Editing a nanobody against LSm8

The target is the U6 snRNA-associated Sm-like protein LSm8 from Basidiomycota: MSSLQGYVDRKVLLVLQDGRAIVGTLVGFDQRSNVVLSDSVERIYSTDEGVEEVPLGLYLVKGDMIVLIGEMDAAADSATDLSTIRAEPLPAIRY

The starting nanobody is: ELQLVESGGGLVQAGGSLTVSCAASGFTVSDVGMGWSRQAPGKERELVAAILSDGFTGYADTVKGRFTISRDNAKNTLYLQMNSLKPEDTAMYYCAKMDPDYGPRFDYWGQGTQVTVSG

Predicted complex (target, then binder):
Amino acid sequence: MSSLQGYVDRKVLLVLQDGRAIVGTLVGFDQRSNVVLSDSVERIYSTDEGVEEVPLGLYLVKGDMIVLIGEMDAAADSATDLSTIRAEPLPAIRY
Amino acid sequence: ELQLVESGGGLVQAGGSLTVSCAASGFTVSDVGMGWSRQAPGKERELVAAILSDGFTGYADTVKGRFTISRDNAKNTLYLQMNSLKPEDTAMYYCAKMDPDYGPRFDYWGQGTQVTVSG
Repeated sequence: MSSLQGYVDRKVLLVLQDGRAIVGTLVGFDQRSNVVLSDSVERIYSTDEGVEEVPLGLYLVKGDMIVLIGEMDAAADSATDLSTIRAEPLPAIRY
Repeated sequence: ELQLVESGGGLVQAGGSLTVSCAASGFTVSDVGMGWSRQAPGKERELVAAILSDGFTGYADTVKGRFTISRDNAKNTLYLQMNSLKPEDTAMYYCAKMDPDYGPRFDYWGQGTQVTVSG
């Protein structure tokens, strides 16, 4: 994996092994890729309603739970009306 | 038998300082992520500071610049130094152990220590 240093102070999306999607600002990480996010939310997808955002605040994620990390495009994300999005939740990805 | 025992809370005036401690047994604090959460009456518990096993620290925006998390590995003890305290910092403070880190909830925490900021 590439270095996490480039994501520091950036808004990121994490996809976790259990299918959760977490959006937050990466404030730091360690050599095992455990990460700390600030101002984080979980985004919950369903077929019946728009995306729910559940506030998490300061949030620690163990590195072996992270399947994917990517920087959010803030302009594109702000332009997306989450209330209109319908999707199946991700299943547990490695199980 | 895993135990976390918080201490050092008390009454302090606004603008003051206080350090709370968490003595750990049954595991080594430097092997895992640790944190301090707080819960004010009628509010949800919030994580305010975290320290990862490599020593990296992170803070909630509401306390950044005022609070410092640290550990003393020889004493197996976690600390939270709180400076420039505000009445809004009044809460029960809990130390917590990350195991596994699957969200804002830690898997285990102690009984808490009360910090009350008057002013």

The site lies mostly on target strands, with hydrophobic Val36, Leu58 and Leu60 alongside charged Asp30 and Lys62. Numbering is sequential along each chain, not an antibody scheme. Each step edits the parent, meaning the best binder so far. All structures and binding effects here are computed, not measured in a laboratory.

Problem: Binder Asp54, in CDR2, rests against the similarly charged target Asp30. How does D54H affect binding?

Solution: It is predicted to underperform the parent. No reliable pose emerges, so contacts cannot explain why removing the like charge fails to help.

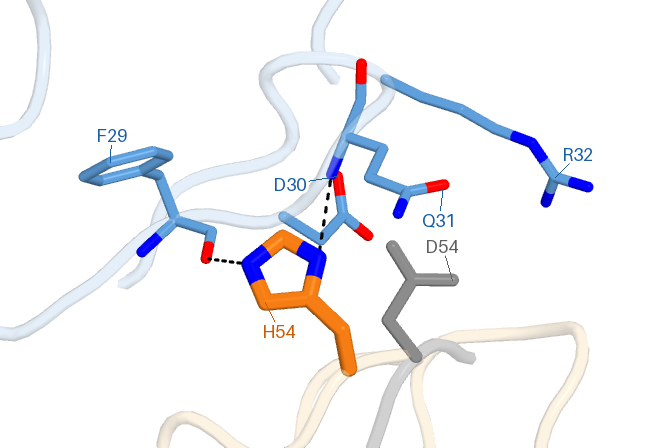
D54H near target Asp30 and Gln31, with the old side chain gray, the new one orange and target residues blue. The close-ups each come from a single predicted structure, whose polar contacts are dashed; the text follows the consensus of the predictions, so the two can differ.

Problem: Binder Phe56 covers target Val27, Gly28 and Val36, while Asp101 in CDR3 grazes target Lys62. Might F56D/D101K bind more poorly?

Solution: Yes, poorer binding is expected, and the placement is uncertain. Charge may suit that nonpolar patch badly, though either edit could be responsible.

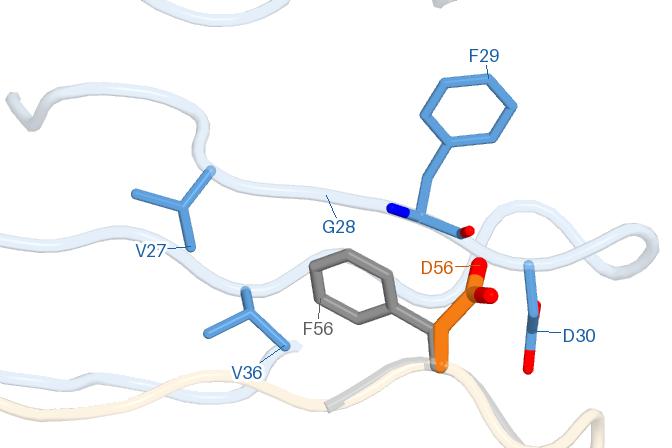
F56D, laid onto the parent's pose, near target Val27, Gly28 and Val36.

Problem: In CDR2, Leu52 contacts target Phe29, Asp30, Asn34, Val36 and Leu60, and binder Asp54 meets target Asp30. What is expected of L52A/D54T?

Solution: Binding is likely much impaired, with no dependable pose. Alanine may leave a hydrophobic gap, but its effect is not separated from threonine's.

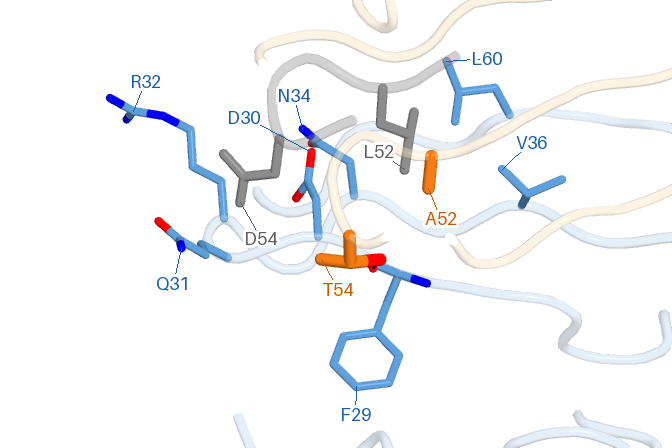
L52A/D54T with target Asp30, Asn34, Val36 and Leu60.

Problem: Gly58 in CDR2 lightly touches target Val36 and Leu58. How does G58I compare with the parent?

Solution: It is predicted to fall far short and cannot be placed confidently. There may be no room for a branched side chain here.

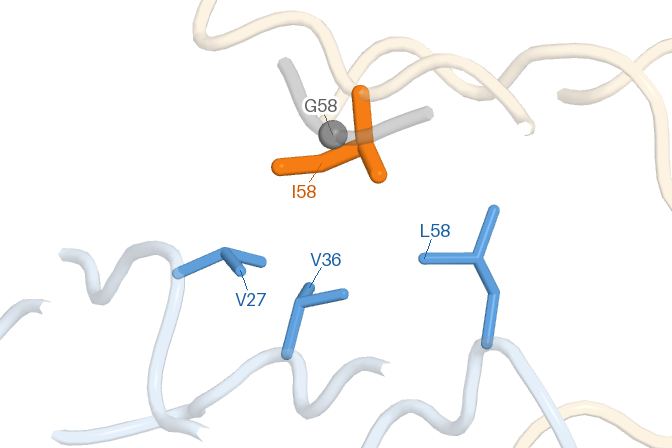
G58I with target Val27, Val36 and Leu58.

Problem: In CDR3, Asp101 grazes target Lys62 and Gly103 has no stable partner. Might D101R/G103A weaken binding?

Solution: Yes, weaker binding is expected. The pose is unresolved, so repulsion between the arginine and target Lys62 is only a guess.

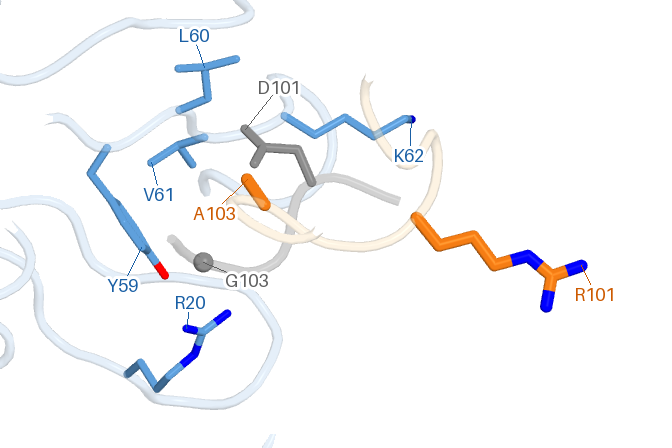
D101R/G103A with target Arg20, Tyr59 and Lys62.

Problem: Binder Gly103 makes no lasting target contact. What should G103Y do?

Solution: Binding is likely comparable to the parent's. Tyrosine finds no steady partner either, which may explain the indifference.

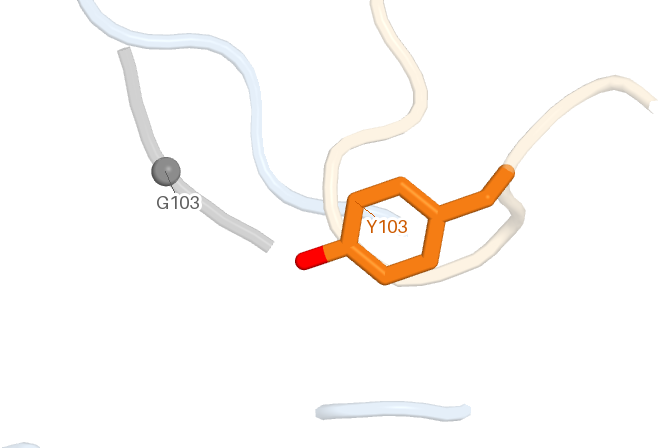
G103Y, with the parent laid onto the new pose and no target residue near enough to draw.

Problem: Binder Phe56 lies on target Val27, Gly28 and Val36, while binder Gly103 is unengaged. How does F56V/G103S fare?

Solution: It is predicted to outperform the parent and replaces it. Valine keeps the contact with target Gly28, and serine brushes target Arg20. The aromatic ring seems dispensable, though neither edit alone can be credited.

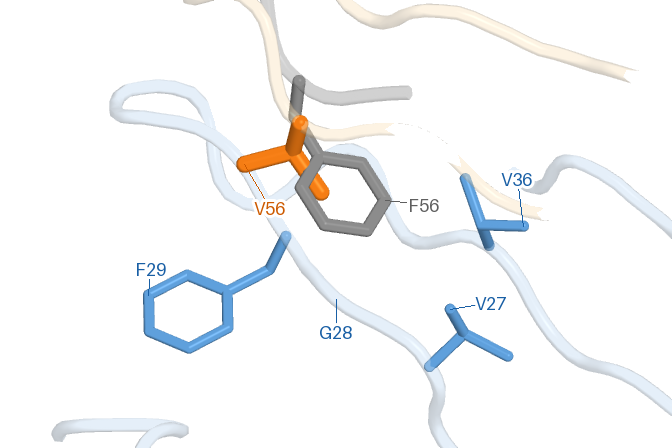
F56V with target Val27, Gly28 and Val36.

Problem: In CDR2, Ala50 touches target Leu60, and Asp54 touches target Asp30. Might A50P/D54K bind less well?

Solution: Yes, a loss is expected. Proline meets target Val36 and Leu58, and lysine meets target Asp30 and Gln31. Binder Asp99 gains a backbone hydrogen bond to target Lys62, while binder Pro104 leaves target Tyr59. Proline may strain the backbone, or lysine may be too long.

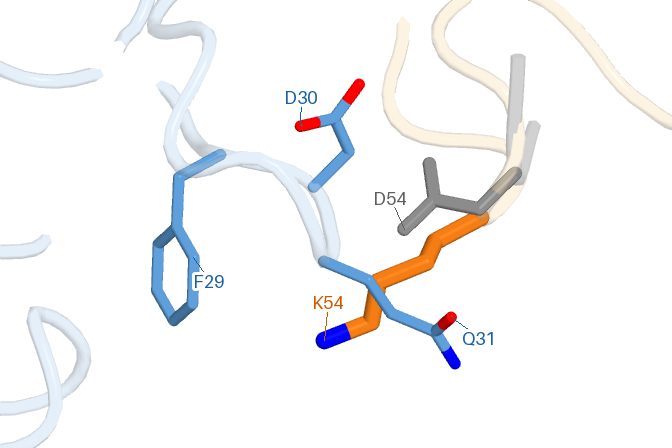
D54K with target Phe29, Asp30 and Gln31.

Problem: In CDR3, Met98 contacts target Asn34 and Leu60, and Pro100 skims target Lys62. What is expected of M98L/P100D?

Solution: Binding is likely comparable, so the parent stays. Leucine preserves the hydrophobic contact with target Leu60, and aspartate only skims target Lys62, apparently adding little.

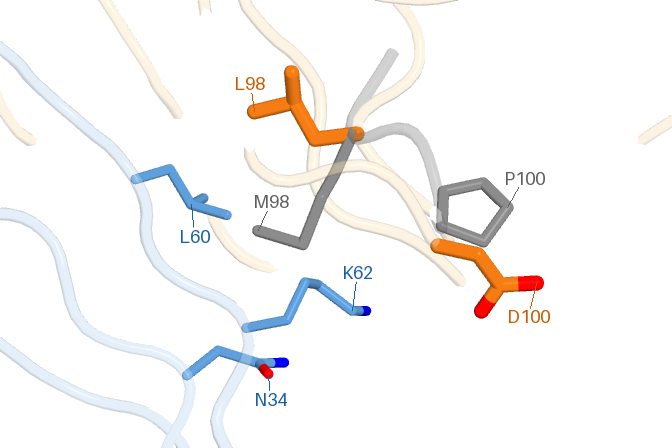
M98L/P100D with target Asn34, Leu60 and Lys62.

Problem: Binder Asp54 sits against target Asp30, and Pro104 in CDR3 against target Tyr59. How does D54S/P104G affect binding?

Solution: It is predicted to beat the parent and is carried forward. Serine hydrogen-bonds to target Asp30, and glycine bonds backbone to backbone with target Leu60. Binder Val56 takes over target Phe29 and Asp30 from binder Leu52, and binder Ser103 reaches target Met65. Both edits may contribute: serine replaces a repelling charge, and glycine supplies the backbone NH that proline lacks.

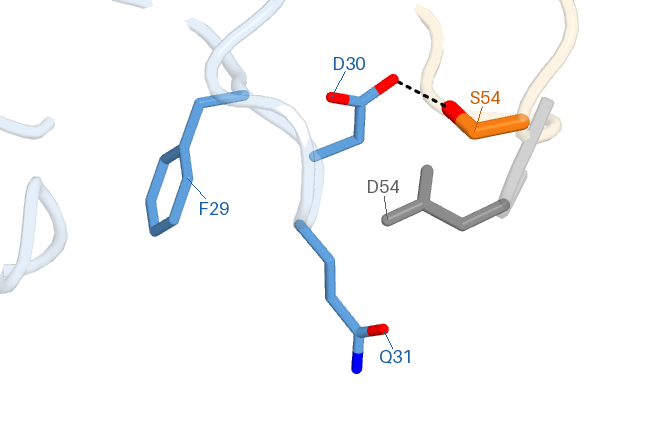
D54S with target Phe29, Asp30 and Gln31.

Problem: Binder Ser54 hydrogen-bonds to target Asp30, and binder Gly58 grazes target Val27, Val36 and Leu58. Might S54T/G58M bind more poorly?

Solution: Yes, far poorer binding is expected, without a trustworthy pose. Crowding at position 58 would agree with G58I, although threonine may also hurt.

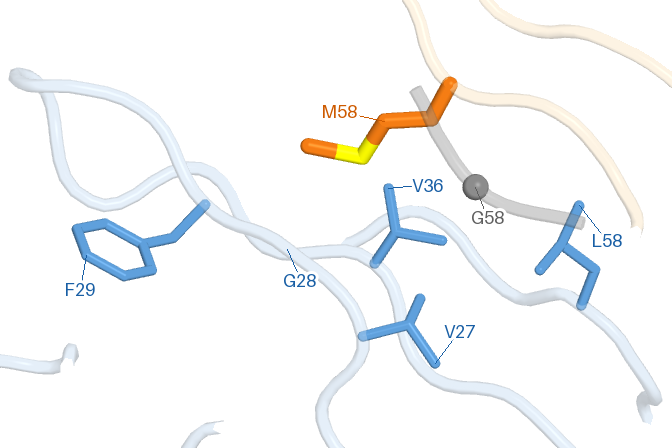
G58M with target Val27, Val36 and Leu58.

Problem: Gly33 in CDR1 just reaches target Leu60. What should G33D do?

Solution: Predicted binding improves, making this the parent. Aspartate lies against target Leu60 and forms a salt bridge with target Lys62. That charge pairing plausibly outweighs losing binder Pro100's backbone hydrogen bond to the same lysine and binder Ser103's contact with target Met65.

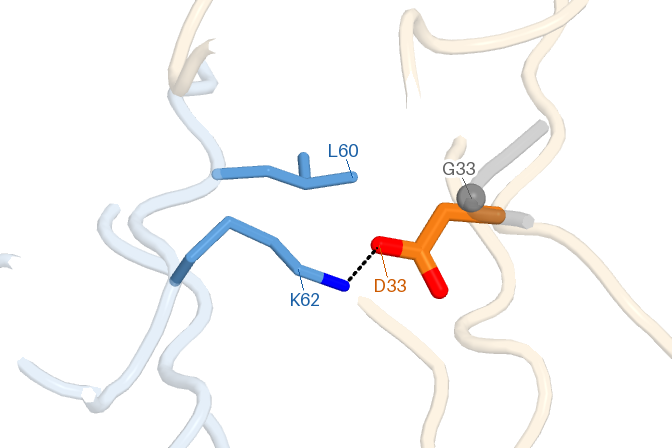
G33D with target Leu60 and Lys62.

Problem: Thr57 in CDR2 brushes target Val27. How does T57A compare?

Solution: It is predicted to match the parent and is not kept. Alanine makes the same faint contact, suggesting this side chain matters little.

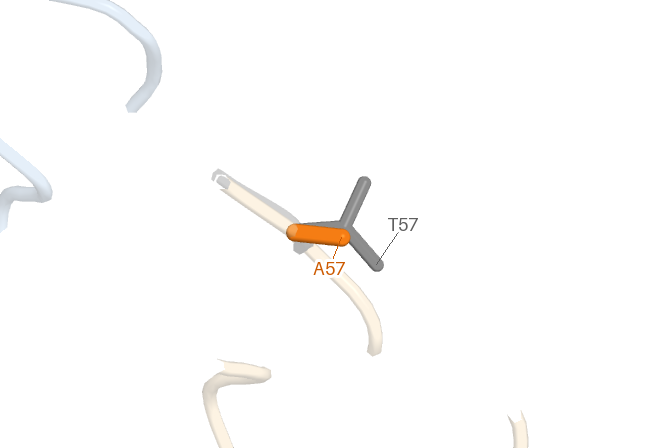
T57A, with no target residue near enough to draw.

Problem: Val29 in CDR1 has no consistent target contact. Might V29F weaken binding?

Solution: No; similar binding is expected, and the parent stays. Phenylalanine also makes no steady contact, presumably lying outside the interface.

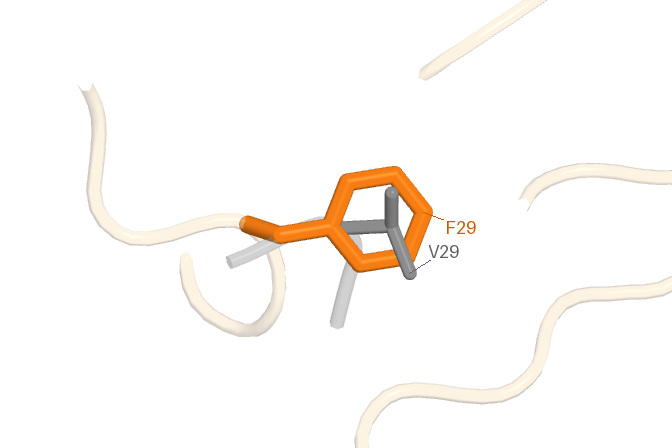
V29F, with no target residue within drawing range.

Problem: Binder Ser54 touches and hydrogen-bonds to target Asp30. What is expected of S54Y?

Solution: Binding is likely impaired in the model. Tyrosine touches target Asp30 but hydrogen-bonds to target Gln31 instead. Binder Leu52 and Asp33 approach target Asp30, the latter bringing like charges together, and binder Val56 loses target Phe29. The bulky ring may shift the fit.

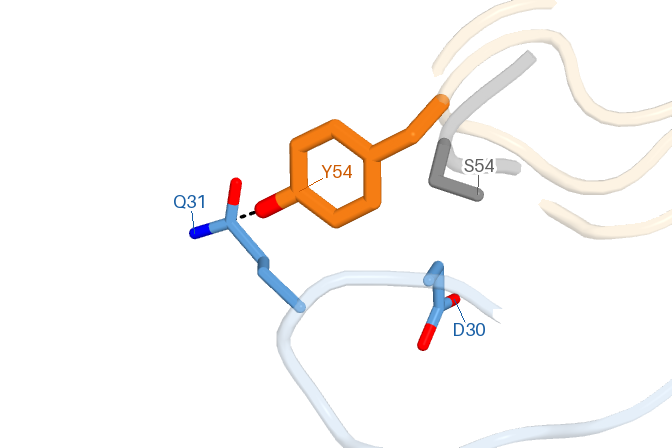
S54Y with target Asp30 and Gln31.

Problem: Binder Leu52 contacts target Asn34, Val36 and Leu60, and binder Val56 contacts target Gly28, Phe29 and Asp30. How does L52F/V56D fare?

Solution: It is predicted to underperform the parent by a wide margin. Phenylalanine spreads onto target Phe29, Asp30 and Val35, aspartate sits against target Phe29 and Asp30, and binder Ser54 loses its hydrogen bond. Extra bulk, adjacent negative charges or both may be responsible.

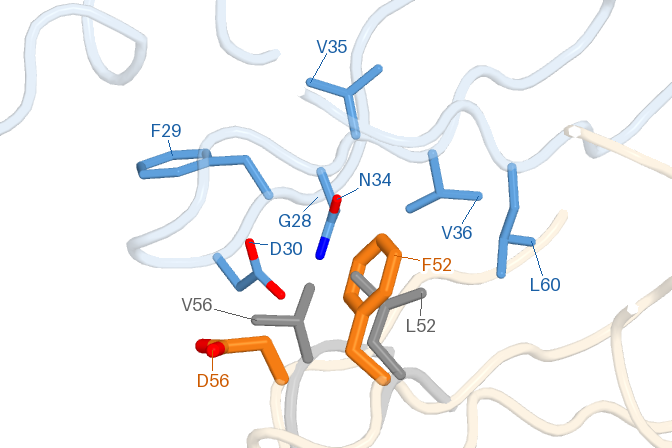
L52F/V56D with target Phe29, Asp30, Val36 and Leu60.

The best design carries G33D/D54S/F56V/G103S/P104G: ELQLVESGGGLVQAGGSLTVSCAASGFTVSDVDMGWSRQAPGKERELVAAILSSGVTGYADTVKGRFTISRDNAKNTLYLQMNSLKPEDTAMYYCAKMDPDYSGRFDYWGQGTQVTVSG

It is predicted to bind far better than the start, with moderate confidence in the modelled interface.

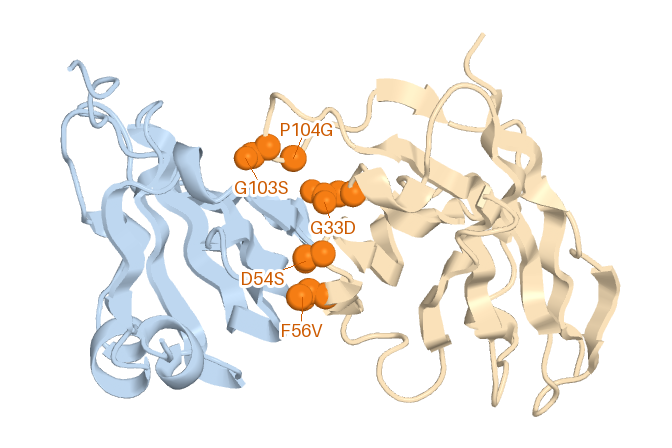
The final complex, with the target pale blue, the binder pale orange and the changed side chains as orange spheres.

The predictions favor a hydrophobic center of aliphatic side chains: binder Leu47 on target Leu58, and binder Ala50, Leu52 and Met98 around target Leu60, with leucine apparently acceptable at 98. Around it they favor an acid at binder position 33 for target Lys62, a small hydrogen-bond donor at 54 for target Asp30, and a compact nonpolar residue at 56. In CDR3, Ser103 and Gly104 bond to the backbone of target Lys62 and Leu60 respectively. The choices at 54, 56, 103 and 104 arrive in pairs, so their individual worth is uncertain.

The predictions disfavor large side chains at binder positions 54 and 58, where serine and glycine do best. On the weaker evidence of paired edits, they also discourage resizing Leu52, proline at 50, aspartate at 56 and positive charge at 101.